Designing a minibinder against cytidylate kinase

The target is cytidylate kinase from Eubacteriales, an enzyme that phosphorylates cytidine monophosphate. Its sequence, possibly one domain of the full protein, is: MSNKVIVTIGREFGSGGHEVGKRLANELGIKFYDNEFISMAVQKTGFHEEYVKNNEEKAPDFAASALFSGIELYQPSPYDKIQAEEYKLIREIAAEDSCVIVGRGADYILRDQSRVSIFLFAPLEDRVKRKLALLSAQEAKNMTPAQMEKVVKQMDKQRRRYYEYYTDTKWGDRDSYDLLINTSRAGIDGAVKIIRTYIESSHGESMMPD

The site spans several helices and neighboring loops, where hydrophobic side chains lie among charged ones. The binder has 72 residues in three helices and starts as: SSLIELLSKNPDAYSDFYDRLFIAKLEIFIEAGVDLDEDDFEDSFNDEMLEKYNELYEILKEEFDEKIAENS

Predicted structure:
């Protein structure tokens, strides 16, 4: 039996998943791996060494090509190898030390381990407001709340497609997670408190900071 | 090792950067009159959209690089 604590966080776009995950990791004194870290690490260090070198020669096209092929990244055929490398990395990360991992289906990947799986959600209008607040004044000129609603829904759709394709389970469904938390009701601090209390109850107090 | 350290030191900057890129991409479709509710909306992607995206990318990348430099 290990004192190691592994927390996985699934989340709706705009529900504060990054902030909850980061604050939780900081408060527990454990490592934090967000969605972008996993994706970038695989693209730069895994089987993509040759791919990265080629795209560096086409610097303006590399980032744009990767972003516009986002749907292709979540489909099975050409990007199953990338997902397989993310699978391996997530298992290596969890084997090495206590951590918080956001996204990438980490809850499913680590389902054979003692991990705490969390899903964060919030009412759509609150998630829209949070993402509008991220934008500069110039960006905000061209984005109405109704347009941001479509953007938020599209990100959730892409996250759902990714999760359900690779896990064959339901994204955001209560059967997939240990806890589902409404971050508008709990607040960021409240969500962190709830998760810490759950960890204490399931892993013992030795992992909790003073 | 240096990639892991860089990402670990700048988690908010990376999160914000990629969120803003995603929003920028979809804004380009919206400006072109594309209905995001259509399952195949990305089939409307064209060279004009790519040019606009690359311009926005460079602006956001420069802001990101400034944030990384501030945190180093």

All structures and binding effects here are computed, and only experiments could confirm them. Each round alters the best design so far, called the reference, and is compared with it.

1. What does I4M do in the binder's first helix? Computed binding goes down sharply. The isoleucine rests against target F37, whereas the methionine variant cannot be placed reliably on the target. A flexible chain may be a poor replacement for a branched one here, though no dependable structure confirms this.

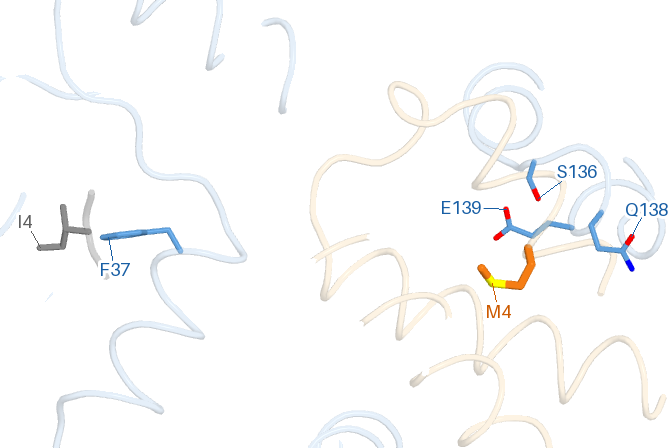
I4M overlaid on the earlier pose near target F37, with the old side chain gray, the new one orange and target residues blue. These views use one predicted model apiece and draw its polar contacts as dashes; only those that persist from model to model count as bonds in the text.

2. How does R20K, in the second helix, compare? It is predicted to weaken binding greatly. The arginine lies against target L134 and forms a salt bridge with target E139; with lysine, no trustworthy complex emerges. Both are positive, so arginine's reach and broad hydrogen-bonding tip probably matter as well as its charge.

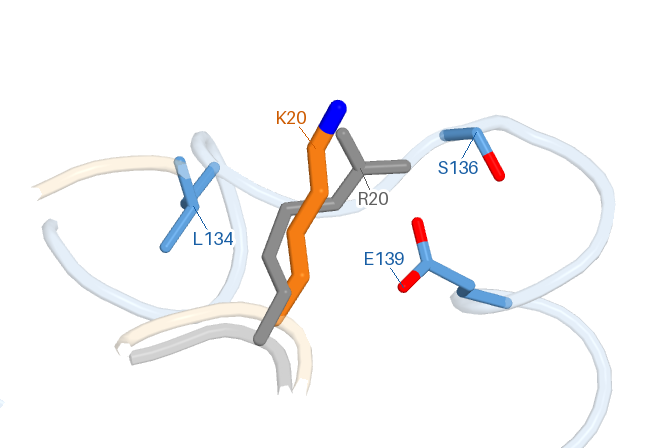
R20K overlaid on the earlier pose, beside target L134, S136 and E139.

3. What about D19Q, one residue earlier? The predicted effect is strongly negative. Binder D19 touches target F13 and pairs with target K131, while sitting near the like-charged target E36. Glutamine leaves the binder's position uncertain, suggesting that the salt bridge is worth more than any relief from repulsion.

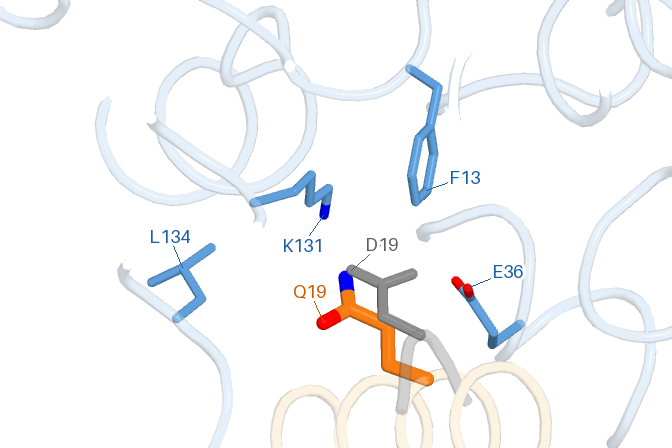
D19Q among target F13, E36, K131 and L134.

4. What follows from L60N in the third helix? It is expected to hurt badly. The leucine only grazes target E139, too little to explain why the variant has no reliable placement. Asparagine, a poor helix former, may unsettle the binder's own fold. The starting design remains the reference.

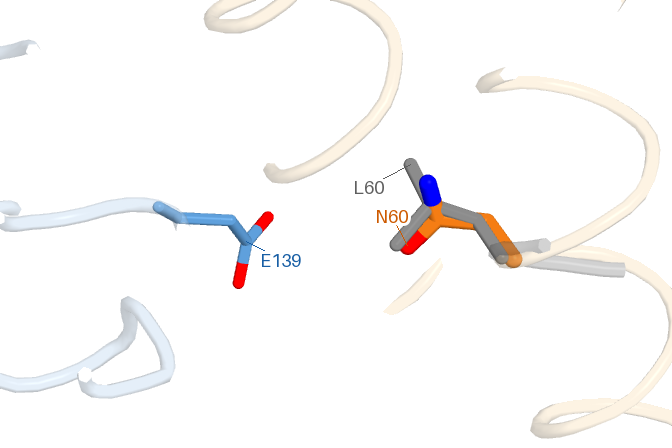
L60N overlaid on the earlier pose, near target E139.

5. And L50Q, in the same helix? Computed binding goes up, making this the new reference. The leucine brushes target A64, while glutamine keeps no consistent contact. The binder shifts, bringing its Y57 against target P60. Any benefit seems indirect, perhaps because glutamine tolerates exposure to water while still suiting a helix.

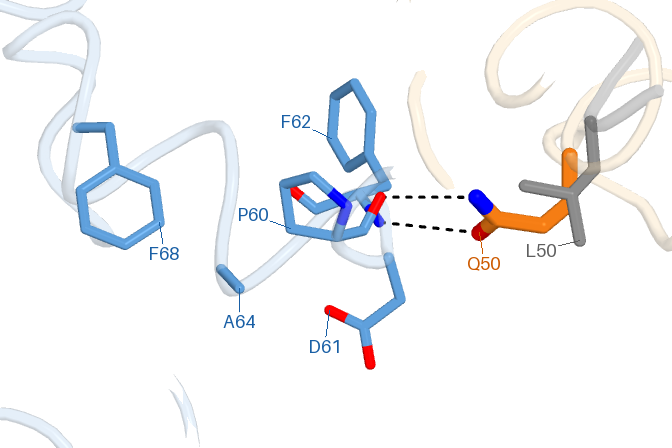
L50Q with target P60, A64 and F68.

6. What happens when Y18F removes a hydroxyl from the second helix? Computed binding is essentially unchanged, and the reference stays. Either ring lies against target E36 and M40, although phenylalanine trades target F68 for N55. Elsewhere, binder D37 loses its salt bridge to target K150. The hydroxyl appears dispensable in this setting.

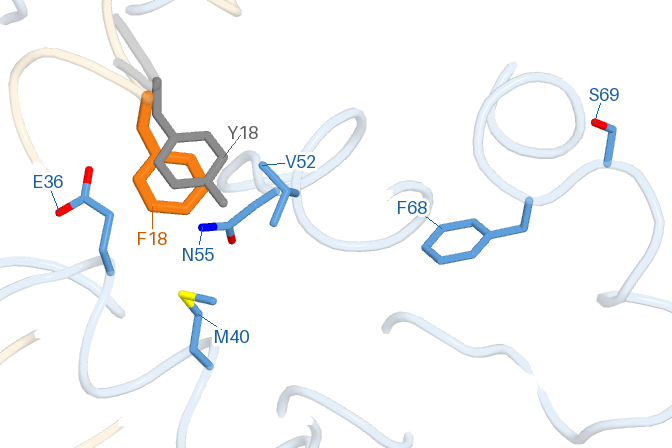
Y18F among target E36, M40, N55 and F68.

7. How does Q50P fare? It is predicted to weaken binding severely. The glutamine has no lasting target contact to lose, yet with proline the complex becomes uncertain. Proline lacks the backbone hydrogen that helices use for bonding, so distortion of the third helix is a likely cause.

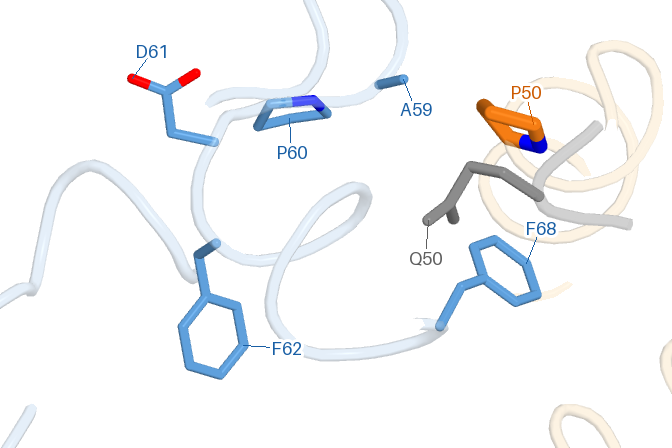
Q50P near target P60, F62 and F68.

8. What comes of F45N/E58T, in a loop and the third helix? The predicted effect is negative. Neither residue at binder position 45 steadily engages the target, and position 58 gives up only a faint touch on target K58. The binder shifts, separating its D37 from target K150 and its Y57 from target P60, despite new contacts along the second helix. Either substitution could be responsible.

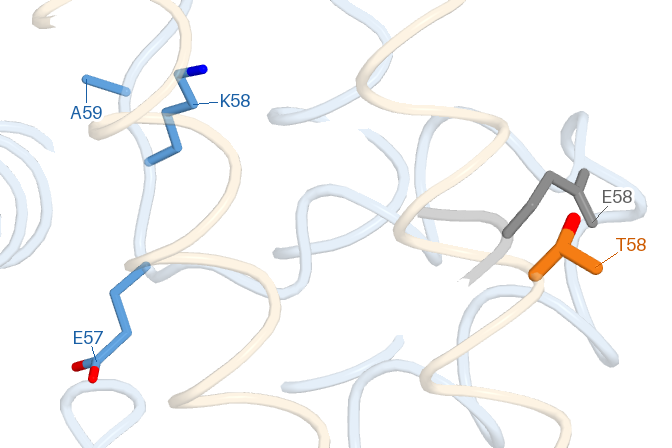
E58T beside target E57, K58 and A59.

9. What does Y14R do near the start of the second helix? It is predicted to strengthen binding and joins L50Q in the reference. Tyrosine scarcely reaches target E36, but arginine lies along target D34, E36, F37 and M40, forming a salt bridge with D34. A long, positive side chain plausibly suits this acidic patch, even though the binder moves and its I4 and L7 leave target F37.

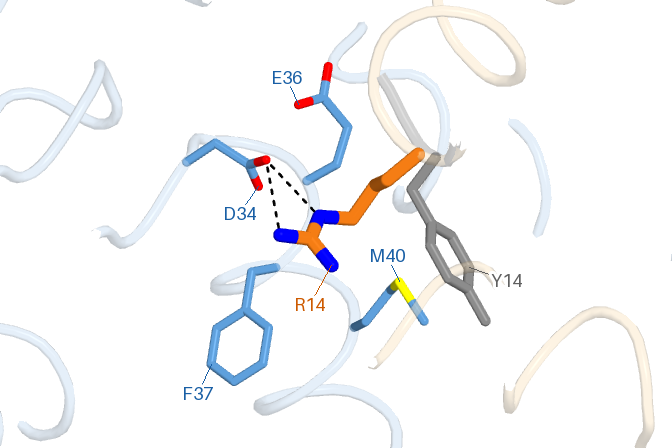
Y14R with target D34, E36, F37 and M40.

10. What if the second helix now takes Y18F/E27K? The pair is expected to help, and both substitutions are carried forward. Binder F18 keeps target E36 and M40 and adds L67 and F68. Binder K27 stays against target N142 and M143, gaining a hydrogen bond to the N142 backbone. As the pose adjusts, binder L7 and F17 also meet target F68, though some other contacts lapse. Y18F alone is neutral in round 6, but on a different reference, so neither substitution can claim the credit.

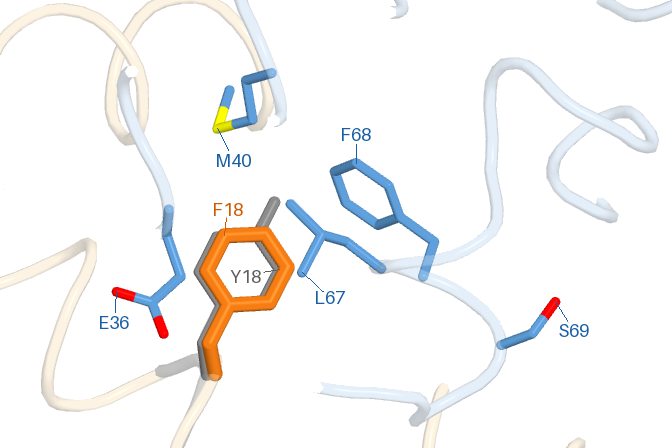
Y18F with target E36, M40, L67 and F68.

11. How does an aromatic ring fare in R20F? Computed binding falls steeply. Phenylalanine touches target L135 and E139 but cannot reproduce arginine's salt bridge to E139. The binder also shifts, taking its L7 and F17 off target F68. Together with the lysine result, this points to a need for arginine's combination of charge and shape.

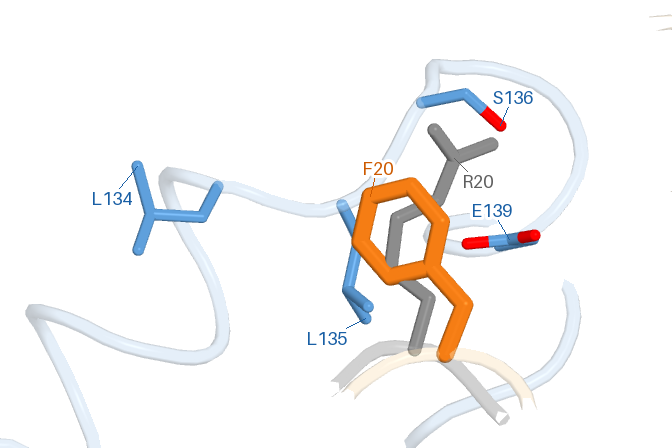
R20F beside target L134, L135 and E139.

12. What is the effect of L26M/L36I, in the second helix and following loop? Computed binding holds about level, so the reference is kept. Binder M26 retains target V151 and Q154 but loses M155. Binder I36 still meets target K150 and adds a backbone hydrogen bond to target Q154. Contacts come and go elsewhere too, and gains may simply offset losses.

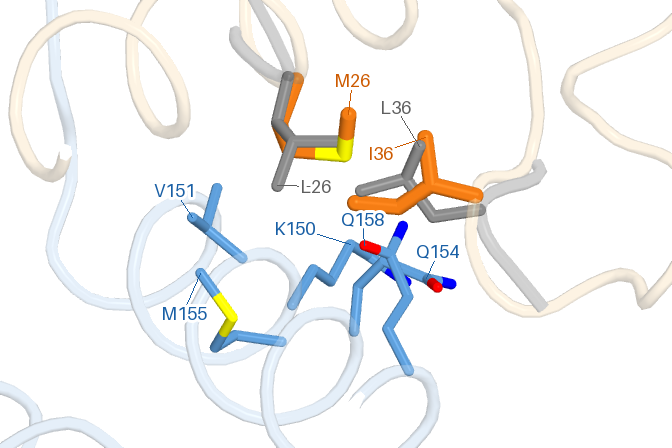
L26M/L36I among target K150, V151, Q154 and M155.

13. Where does F41S/Y53I lead? It is expected to hurt. In the loop, serine loses phenylalanine's contact with target Q154. In the third helix, tyrosine rests on target S69 and G70 and hydrogen-bonds to the backbone of target F68 and G70, whereas isoleucine merely touches F68. Binder L7, F17 and F18 also leave target F68. These losses plausibly add up, but the two substitutions cannot be judged separately.

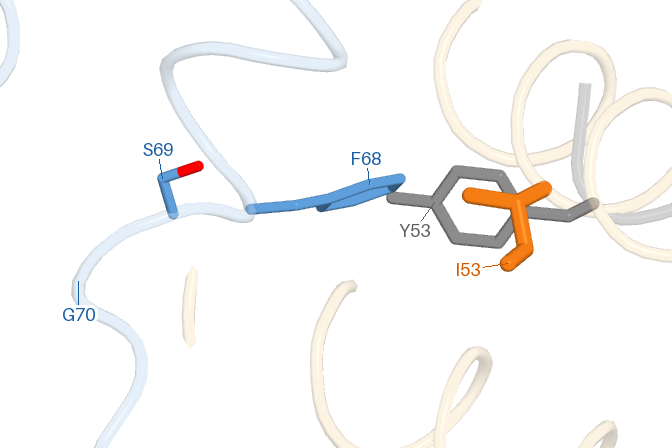
Y53I beside target F68, S69 and G70.

14. What happens when L7E puts a charge in the first helix? Computed binding goes down. Leucine nestles against target M40 and F68, while glutamate meets target F37 in a shifted pose, and binder F17 also loses target F68. A carboxylate is probably ill suited to this hydrophobic cluster.

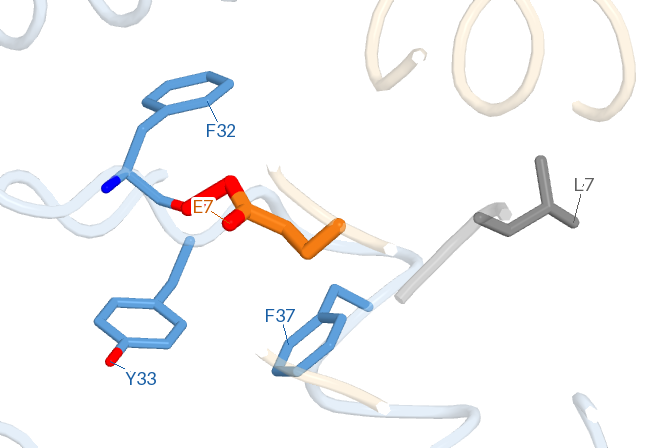
L7E near target F32, Y33 and F37, with the old binder overlaid on the new pose.

15. And I23G, midway along the second helix? The predicted effect is negative and large. Isoleucine fits among target F13, L135, M148 and V151, and glycine holds on to none of them. Removing the side chain likely leaves a hydrophobic hollow unfilled, and glycine may loosen the helix as well.

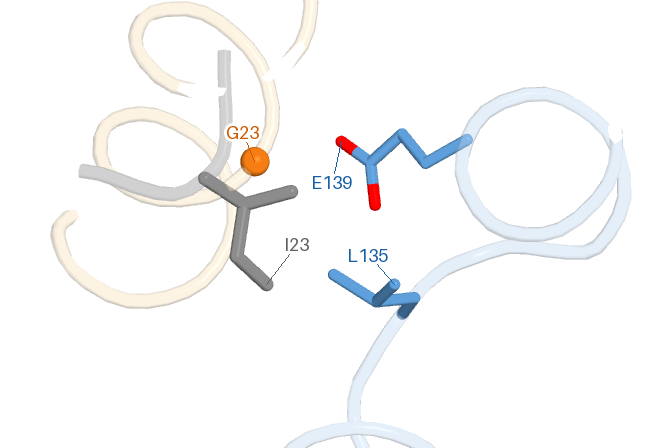
I23G near target L135 and E139, with the old binder overlaid on the new pose.

16. What does P11N/D19K do to that helix's fit? It is predicted to weaken binding greatly, and the binder adopts a different pose. Proline touches target F32 and makes a backbone hydrogen bond to target H18; asparagine only skims F32. Lysine keeps target L134 but loses target F13 and the salt bridge to target K131. As in round 3, losing the negative charge may be costly, although P11N could contribute.

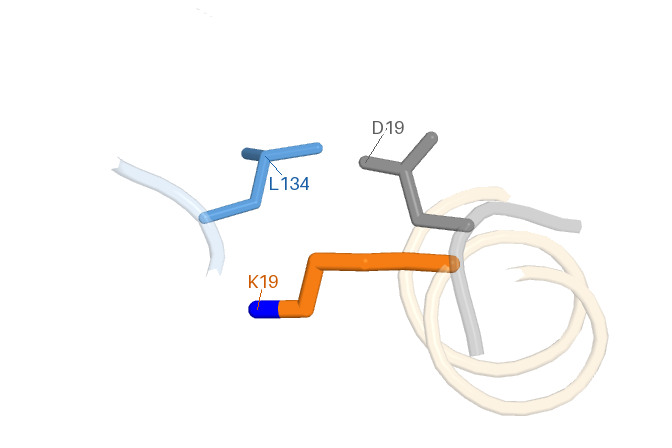
D19K near target L134, with the old binder overlaid on the new pose.

17. How do the arginines of I23R/K61R compare? Computed binding drops far below the reference, and no reliable complex is found. Binder K61, in the third helix, has no regular target partner, whereas I23 occupies the hydrophobic hollow. Burying a charge there is the likelier problem, though the pair does not isolate it.

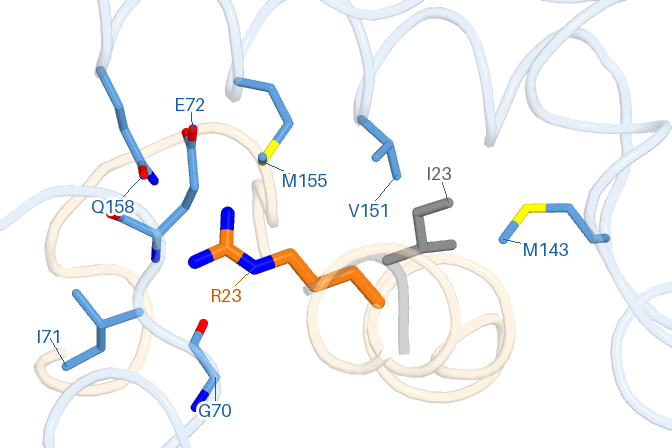
I23R overlaid on the earlier pose, with target I71, M143, V151 and M155.

18. What results from the charge reversal R20E? It is expected to hurt greatly. The contact with target L134 disappears, and the salt bridge to target E139 gives way to neighboring negative charges as the binder shifts. Repulsion probably contributes, but lysine and phenylalanine also fare badly, so the common thread is the loss of arginine.

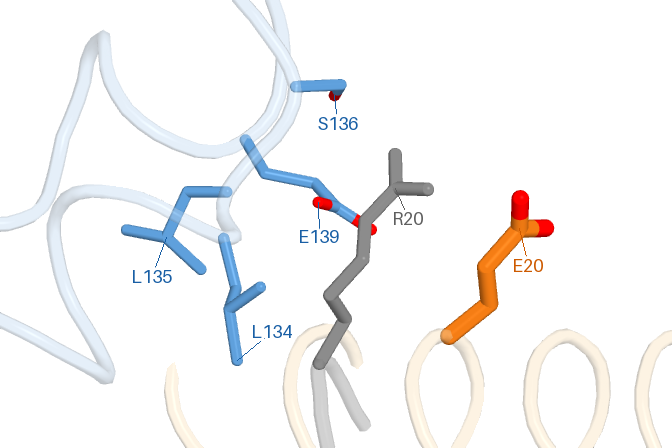
R20E beside target L134, L135 and E139.

The best design overall comes from round 10 and carries Y14R/Y18F/E27K/L50Q. Its predicted binding is far better than that of the start, and its interface is modelled with confidence. Its sequence is: SSLIELLSKNPDARSDFFDRLFIAKLKIFIEAGVDLDEDDFEDSFNDEMQEKYNELYEILKEEFDEKIAENS

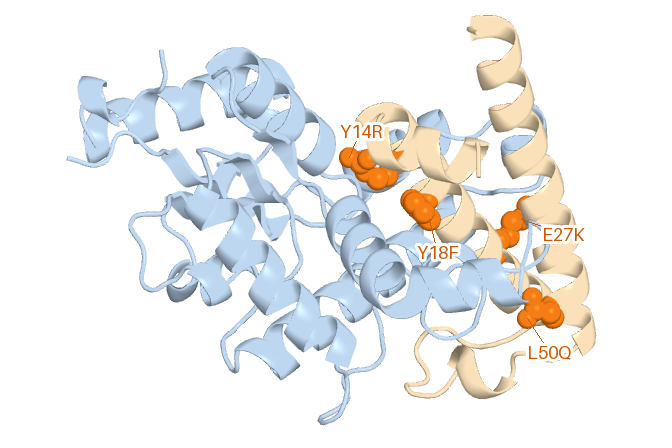
The final complex, with the target pale blue, the binder pale orange and the side chains of Y14R/Y18F/E27K/L50Q as orange spheres.

What, then, does this target want? The predictions favor an interface carried by the binder's second helix, with charged residues matched to their partners: R14 to target D34, D19 to target K131, and R20, specifically arginine, to target E139. They also favor hydrophobic I23 among target F13, L135, M148 and V151, and a nonpolar cluster of binder L7, F17 and F18 around target F68. Support for binder F18 with K27, and for keeping the aromatic F41 and Y53, comes from paired substitutions, while polar glutamine at position 50 seems to help indirectly.

The same predictions argue against neutralizing D19, replacing R20, stripping the side chain from position 23, or putting charge at 7 and probably 23. They also discourage proline at 50, asparagine at 60 and methionine at 4, even though these binder positions lie away from the center of the interface.